# Designing a nanobody against an HTH merR-type domain-containing protein

The target was an HTH merR-type domain-containing protein from the PVC group.

Target sequence: MKREKLYKIGEVMEYTGLSRQTIHNYTVASLISEARRTPSGHRLYDESVFDRLEKVKILQSKNYTLIQIRRILEQESQEKKS

Starting nanobody, numbered sequentially rather than by an antibody scheme: QVQLVESGGGLVQAGGSLRLSCAASGNISSDYVMGWYRQTPGSQRELVATILIFKGSSAGNTNYVDSVKGRFTISGDNAKNTVYLQMSSLKPEDTAVYYCNLTPIYLRRGRIDDYWGQGTQVTVSS

Computed backbone of the complex, before any changes:
């Protein structure tokens, strides 16, 4: 069983500089997802959230909409499977 | 290092067409966005059109500034490391220096490293 480091939303906010509202908006748009929750219900993210957030940030800076970015990231996942 | 070379600019009458090309040389190990920006004297560069390039696949997702939608088409040839901007129904307000840009999509860096061409002049007279 492989063990991975998990991050609370506050750590994600601190590391990325993104607001809680921005992270919420990305979650609603299905651009990011939590890896799991604590027993008390707090969201935990794995390391992959950071790479995903960087891609979202770059693509938004190039005027892509969140819907376009979601489709792009879904496309990327399909092409990585081989 | 990536180098970008634009071509295809020039003088054209309003309503006319031009095709710009941007050839990239060098190695890019990541996915990237290529695009065209334009600049008039006294203003900052304005994004015109972008295309996302996936390594190993066809050029794909495009975006345009509203003022050029329906008139300009960006396309790419991943095998040739080249993007094109087909400009149609040109207006005097499209007059500018057009710059090619390449932006790698870096994982886990927080930094955006852009590459720029030297620019090509497009002049649309009425």
């Amino acid at each position: 069983m492989k063990r991975e480091k998990l991050y609370k939303i506050g750590e994600v906010m601190e590391y990325t500089g993104l607001s809680r509202q921005t992270i919420h908006n990305y979650t609603v748009a299905s651009l990011i997802s939590e890896a799991r929750r604590t027993p008390s219900g707090h969201r935990l993210y794995d390391e992959s959230v950071f790479d995903r957030l960087e891609k979202v940030k770059i693509l938004q800076s190039k005027n892509y909409t969140l819907i376009q970015i979601r489709r792009i990231l879904e496309q990327e996942s399909q092409e990585k499977k081989s | 290092q990536v180098q970008l070379v634009e071509s295809g600019g020039g003088l054209v009458q309003a309503g006319g067409s031009l095709r710009l090309s941007c050839a990239a040389s060098g190695n890019i190990s990541s996915d990237y966005v290529m695009g065209w920006y334009r600049q008039t004297p006294g203003s900052q560069r304005e994004l015109v059109a972008t295309i996302l390039i996936f390594k190993g696949s066809s050029a794909g997702n495009t975006n345009y500034v509203d003022s050029v939608k329906g008139r300009f088409t960006i396309s790419g040839d991943n095998a040739k490391n080249t993007v094109y901007l087909q400009m149609s129904s040109l207006k005097p307000e499209d007059t500018a220096v057009y710059y090619c840009n390449l932006t790698p999509i870096y994982l886990r860096r927080g930094r955006i490293d852009d590459y720029w061409g030297q620019g090509t002049q497009v002049t649309v007279s009425s």

Every structure and outcome described here was predicted by computation, not measured.

## Around target K62 and Y64

The first mutant combined S57→N, T103→V and R108→N. Binder S57 had grazed target E79, T103 had hydrogen-bonded to and packed against target K62, and R108 had formed a salt bridge with target E47. Predicted binding was weaker, and the starting design remained the running best. No reliable pose emerged, but valine lacks threonine's hydroxyl and asparagine lacks arginine's charge, so either loss may have mattered.

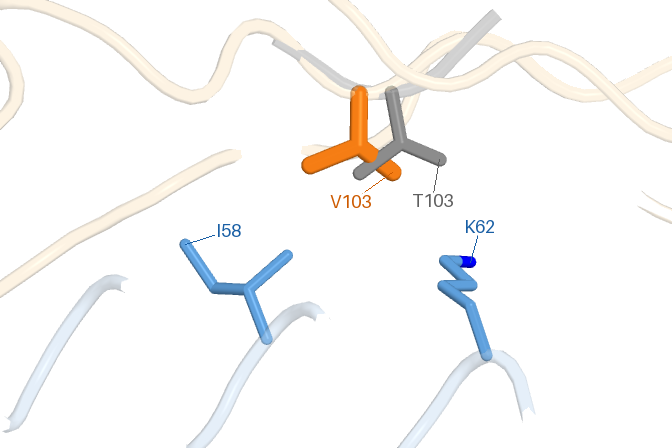
T103→V beside target I58 and K62, with the old side chain gray, the new one orange and target residues blue. The close-ups each come from a single predicted structure, whose polar contacts are dashed; some don't hold up in repeat predictions, and the text doesn't count them.

Next came D31→G, L52→P, N101→M and G110→S. Binder D31 had sat near the like-charged target E76, while L52 had packed against target L59 and I72 and made a backbone hydrogen bond to Y64. Binder N101 and G110 had only brushed the target. The set was predicted to be damaging and was dropped. The pose was again uncertain; proline, which restricts the backbone and has no amide hydrogen, was one plausible cause.

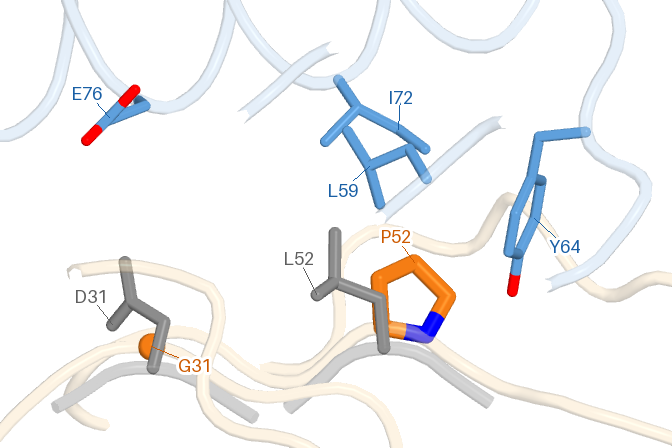
L52→P and D31→G with target L59, Y64, I72 and E76.

L52→I changed the same CDR2 leucine alone. The modelled interface improved, and this mutant became the running best. I52 packed against target Y64 and I72, although the L59 contact and backbone hydrogen bond were gone. A side chain branching nearer the backbone probably fitted this hydrophobic patch better.

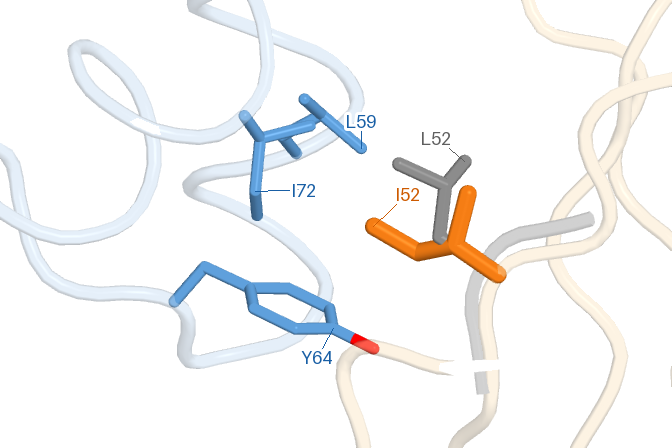
L52→I among target L59, Y64 and I72.

## The rim of the interface

K55→R replaced a binder lysine in CDR2 that had no persistent contact with the target. It was predicted to be tolerated, without benefit, and was not kept. The arginine also found no partner and preserved the charge, which probably explained the indifference.

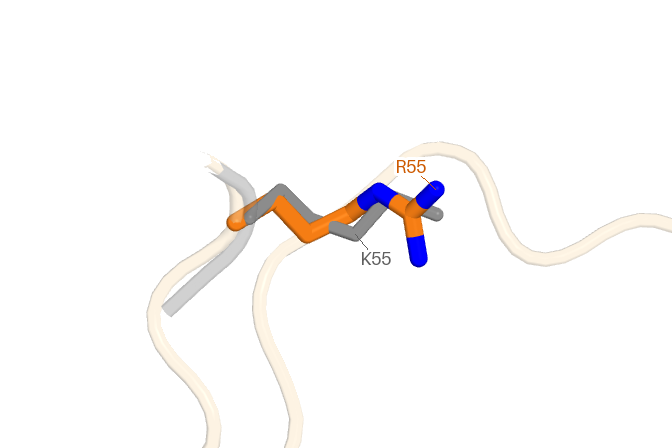
K55→R, with the old binder laid onto the new pose and no target residue near enough to draw.

S29→N altered a CDR1 serine that likewise made no lasting contact. Predicted binding was about the same, so the running best stood. Asparagine stayed clear of the target too, apparently leaving the interface undisturbed.

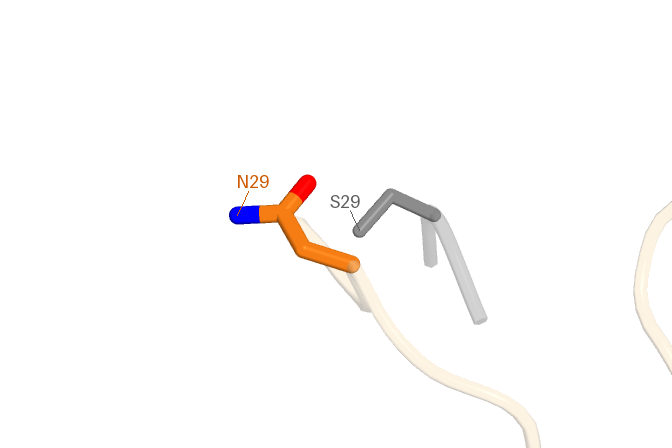
S29→N, with no target residue near enough to draw.

The following mutant carried D31→S, G56→S, Y106→E and L107→R. In the running best, binder D31 had lain near target E76 while pairing with K80, and G56 had been free. Binder Y106 had grazed target E54 and I58, and L107 had rested on target K55. This mutant was expected to be a stronger binder, and all four substitutions were carried forward.

Binder S31 now hydrogen-bonded to target E76, and S56 to E79. Binder E106 inherited both the K80 salt bridge and the unfavorable closeness to E76, while R107 packed against target E54. Binder F54 also gained packing on target Q75 and E79, and N61 a hydrogen bond to Q75. Hydroxyl donors plausibly suited the acidic surface, though no substitution could be credited individually.

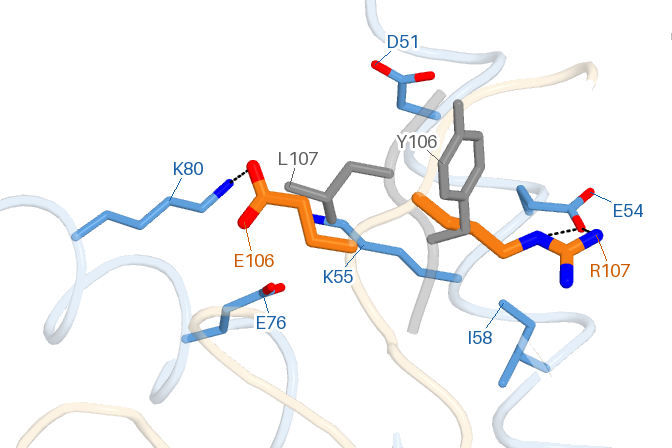
L107→R and Y106→E with target D51, E54, K55, I58, E76 and K80.

## The hydrophobic patches and their polar neighbors

F54→L, I105→D and E106→K were made together. Binder F54 had covered target Q75, E76 and E79, I105 had packed against target K55 and L59, and E106 had paired with K80. Predicted binding was much weaker, and the mutant was discarded. L54 retained only E76, K106 had no stable partner, and binder S31 lost its hydrogen bond. D105 formed a salt bridge with target K55 but left L59 and approached the acidic E76. One new ion pair apparently could not offset these losses.

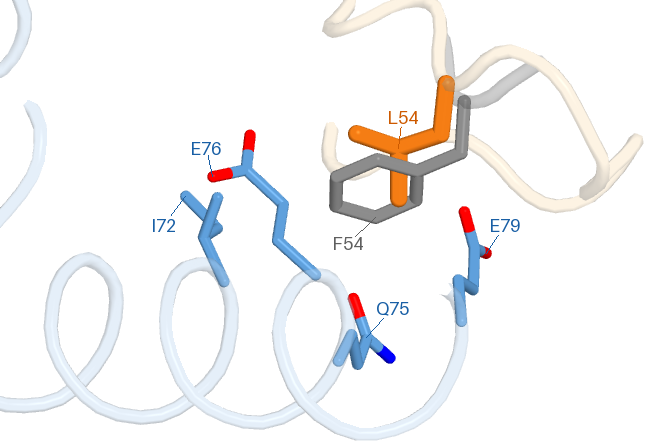
F54→L against target I72, Q75, E76 and E79.

I105→L alone exchanged the residue lying on target K55 and L59 for its isomer. The modelled interface was essentially as good as before, and the substitution was not adopted. Leucine lost K55 but kept L59, suggesting that either hydrophobic shape could serve.

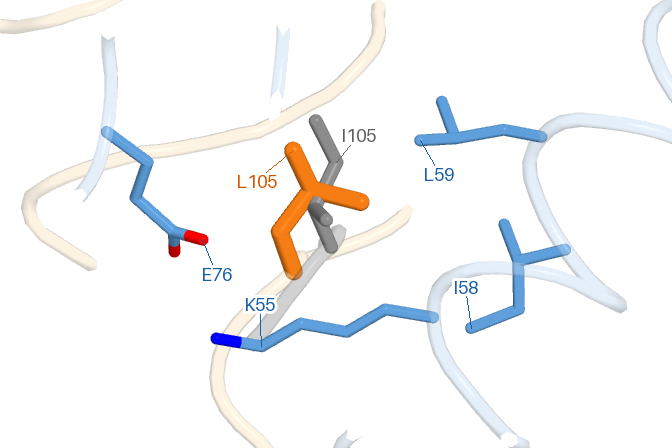
I105→L near target K55, I58, L59 and E76.

Another mutant joined F54→R, S56→H and T103→N. These replaced the binder's ring on target Q75, E76 and E79, a hydroxyl bonded to E79, and the threonine bonded to K62. The modelled interface deteriorated, leaving the running best in place. R54 hydrogen-bonded to target Q75 and formed a salt bridge with E79, but H56 made no lasting contact, N103 traded target K62 for I58, and the S31 bond disappeared. Complementary charge seemed insufficient to replace the ring's packing and the lost hydrogen bonds.

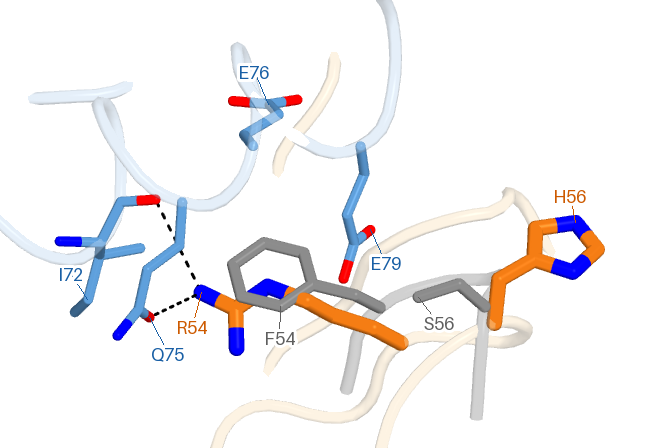
F54→R and S56→H with target I72, Q75, E76 and E79.

T50→L, I52→Q, S58→K and E106→Y followed. Binder T50 had hydrogen-bonded to target Y64, I52 had packed against Y64 and I72, S58 had bonded to E79, and E106 had paired with K80. The result was expected to be a weaker binder and was set aside. L50 shifted to target K62, which lost its packing with binder V33 and L47 but gained a salt bridge with D114. Q52 still touched target I72 and made a backbone bond to Y64, whereas K58 and Y106 contributed little. Losing the close fit around target Y64 may have been costly.

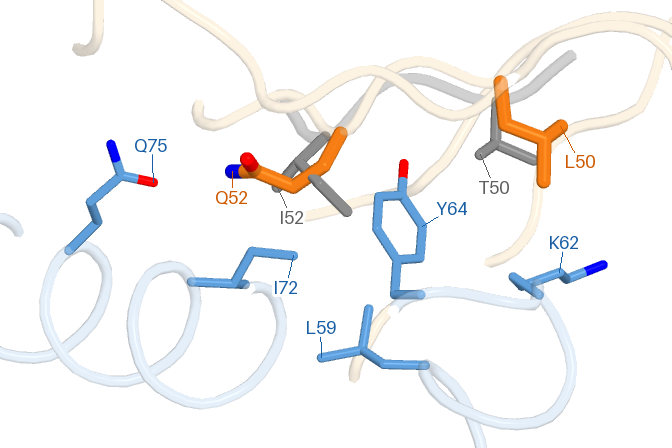
I52→Q and T50→L with target L59, K62, Y64, I72 and Q75.

F54→N, S56→D and S58→V replaced the binder's aromatic ring and both serines bonded to target E79. The combination was predicted to be damaging and was not retained. None of the new residues held a contact, and binder N61 lost its bond to target Q75. Asparagine offered less packing surface, while aspartate and valine could not donate side-chain hydrogen bonds, which probably loosened this edge.

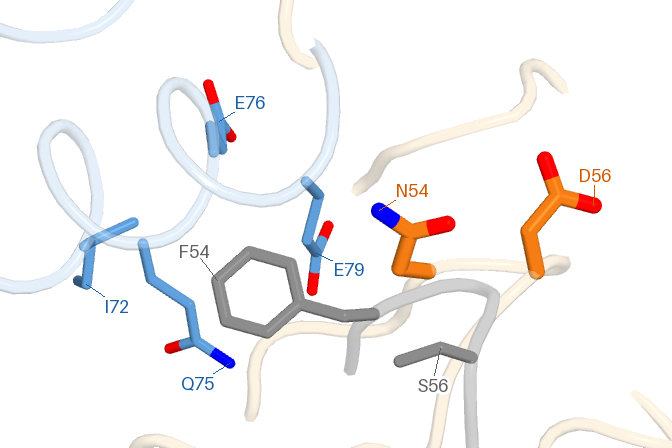
F54→N and S56→D beside target I72, Q75, E76 and E79.

## CDR3 along the target helix containing I58

The next substitutions were I51→W, P104→I and I105→M. Binder I51 had skimmed target Y64, P104 had skimmed I58, and I105 had lain on target K55 and L59. Predicted binding was weaker, so the running best was unchanged. M105 packed against target I58 and L59, while W51 and I104 remained marginal. Farther away, binder S31 lost its bond and F54 lost target Q75 and E79, suggesting that added bulk or the missing proline had shifted the loops.

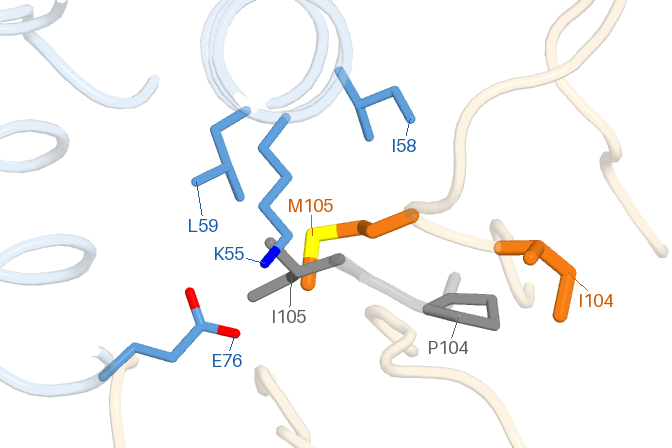
I105→M and P104→I with target K55, I58, L59 and E76.

S31→A, I51→L and P104→I changed the binder serine bonded to target E76 and the same two marginal positions. The modelled interface deteriorated, and none was kept. A31 only grazed E76, L51 and I104 stayed peripheral, and binder V33 came off target K62. The missing hydroxyl was a likely contributor, as was the loss of proline's rigidity.

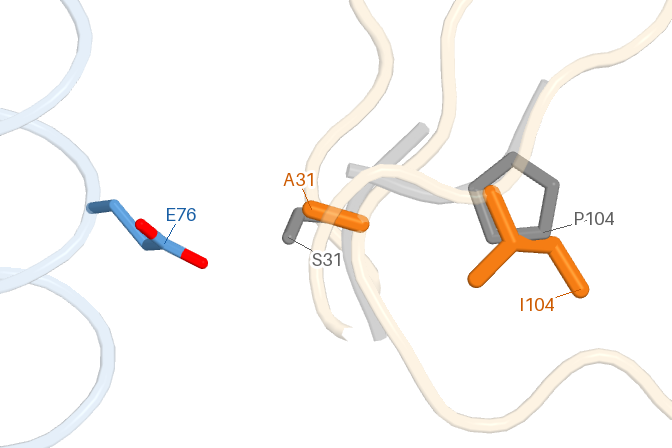
S31→A and P104→I, shown with target E76.

S56→T, S58→D, I105→T and R109→G were then combined. Both binder serines had bonded to target E79, I105 had touched target K55 and L59, and R109 had been unengaged. This mutant was expected to be a weaker binder and was passed over. T56 preserved its bond, but D58 did not, and T105 kept only target K55, with which binder E106 now paired. Uncovering target L59 and placing an acid near E79 were plausible costs.

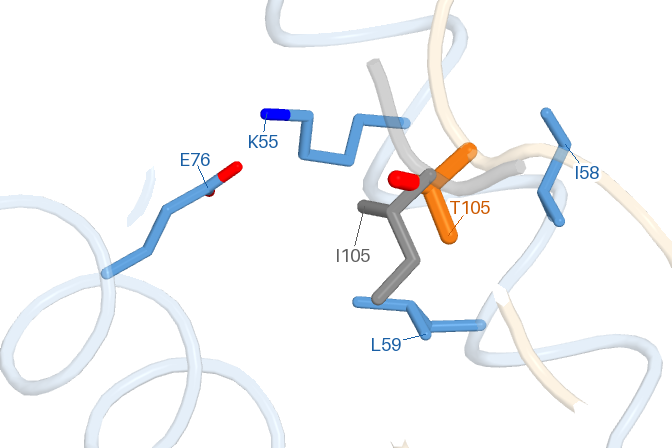
I105→T near target K55, I58, L59 and E76.

Y32→R and S57→G, at binder positions without persistent contacts, were paired with I105→L, at the position facing target K55 and L59. The combination was predicted to be advantageous and became the running best. L105 packed against target I58 and L59, and binder E106 no longer crowded E76. R32 and G57 still had no partners. Because I105→L alone had been neutral, they may have helped indirectly, through charge or loop shape, but the contacts did not settle this.

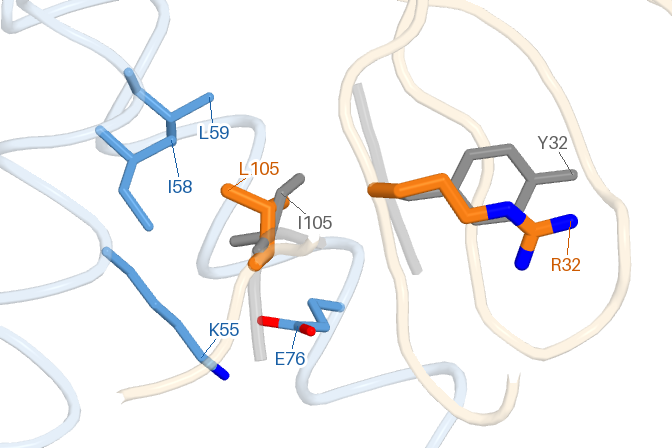
I105→L and Y32→R with target K55, I58, L59 and E76.

I52→L, P104→E and R107→L were made on that background. Binder I52 had packed against target Y64 and I72, P104 had brushed I58, and R107 now lay on F50 and formed a salt bridge with D51. Predicted binding was weaker, and the substitutions were rejected. L52 kept only target I72, E104 remained peripheral, and L107 touched target D51 and E54 without an ion pair. The outcome was consistent with the earlier preference for isoleucine, and the lost salt bridge may have added to it.

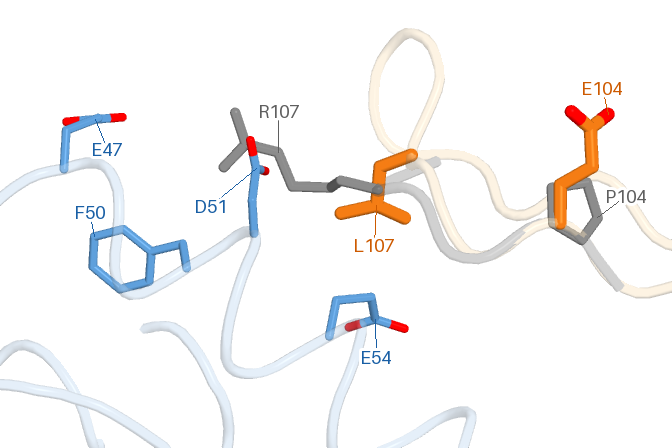
R107→L and P104→E with target E47, F50, D51 and E54.

## What the target asked of a binder

The best design overall carried D31→S, Y32→R, L52→I, G56→S, S57→G, I105→L, Y106→E and L107→R. It was expected to be a much stronger binder than the start, although its modelled interface was only moderately confident.

Final sequence: QVQLVESGGGLVQAGGSLRLSCAASGNISSSRVMGWYRQTPGSQRELVATIIIFKSGSAGNTNYVDSVKGRFTISGDNAKNTVYLQMSSLKPEDTAVYYCNLTPLERRRGRIDDYWGQGTQVTVSS

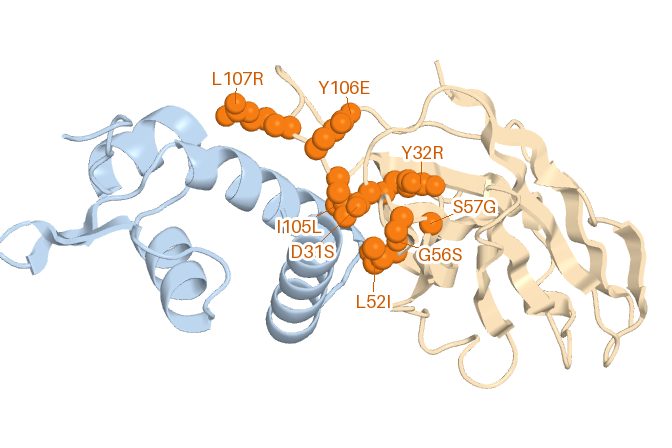
The final complex, with the target pale blue, the binder pale orange and side chains differing from the start as orange spheres.

The predictions favored a hydrophobic core: binder I52 on target Y64 and I72, aromatic F54 across I72, Q75, E76 and E79, and leucine or isoleucine at 105 against L59. Polar groups surrounded it. Binder Y37, N101 and T103 hydrogen-bonded to target K62, and D114 paired with it, while binder T50, N61 and N63 held the target's N63–Y64 loop. At the acidic edges, the models favored small hydroxyl donors at binder 31 and 56 for target E76 and E79, and arginine at 107 for target D51.

The predictions argued against replacing binder F54, putting polar residues at 52 or 105, placing acids at 56 or 58, and giving up T103 or P104. These warnings came from combined substitutions, so they were less firmly established than the isolated preference for isoleucine over leucine at 52.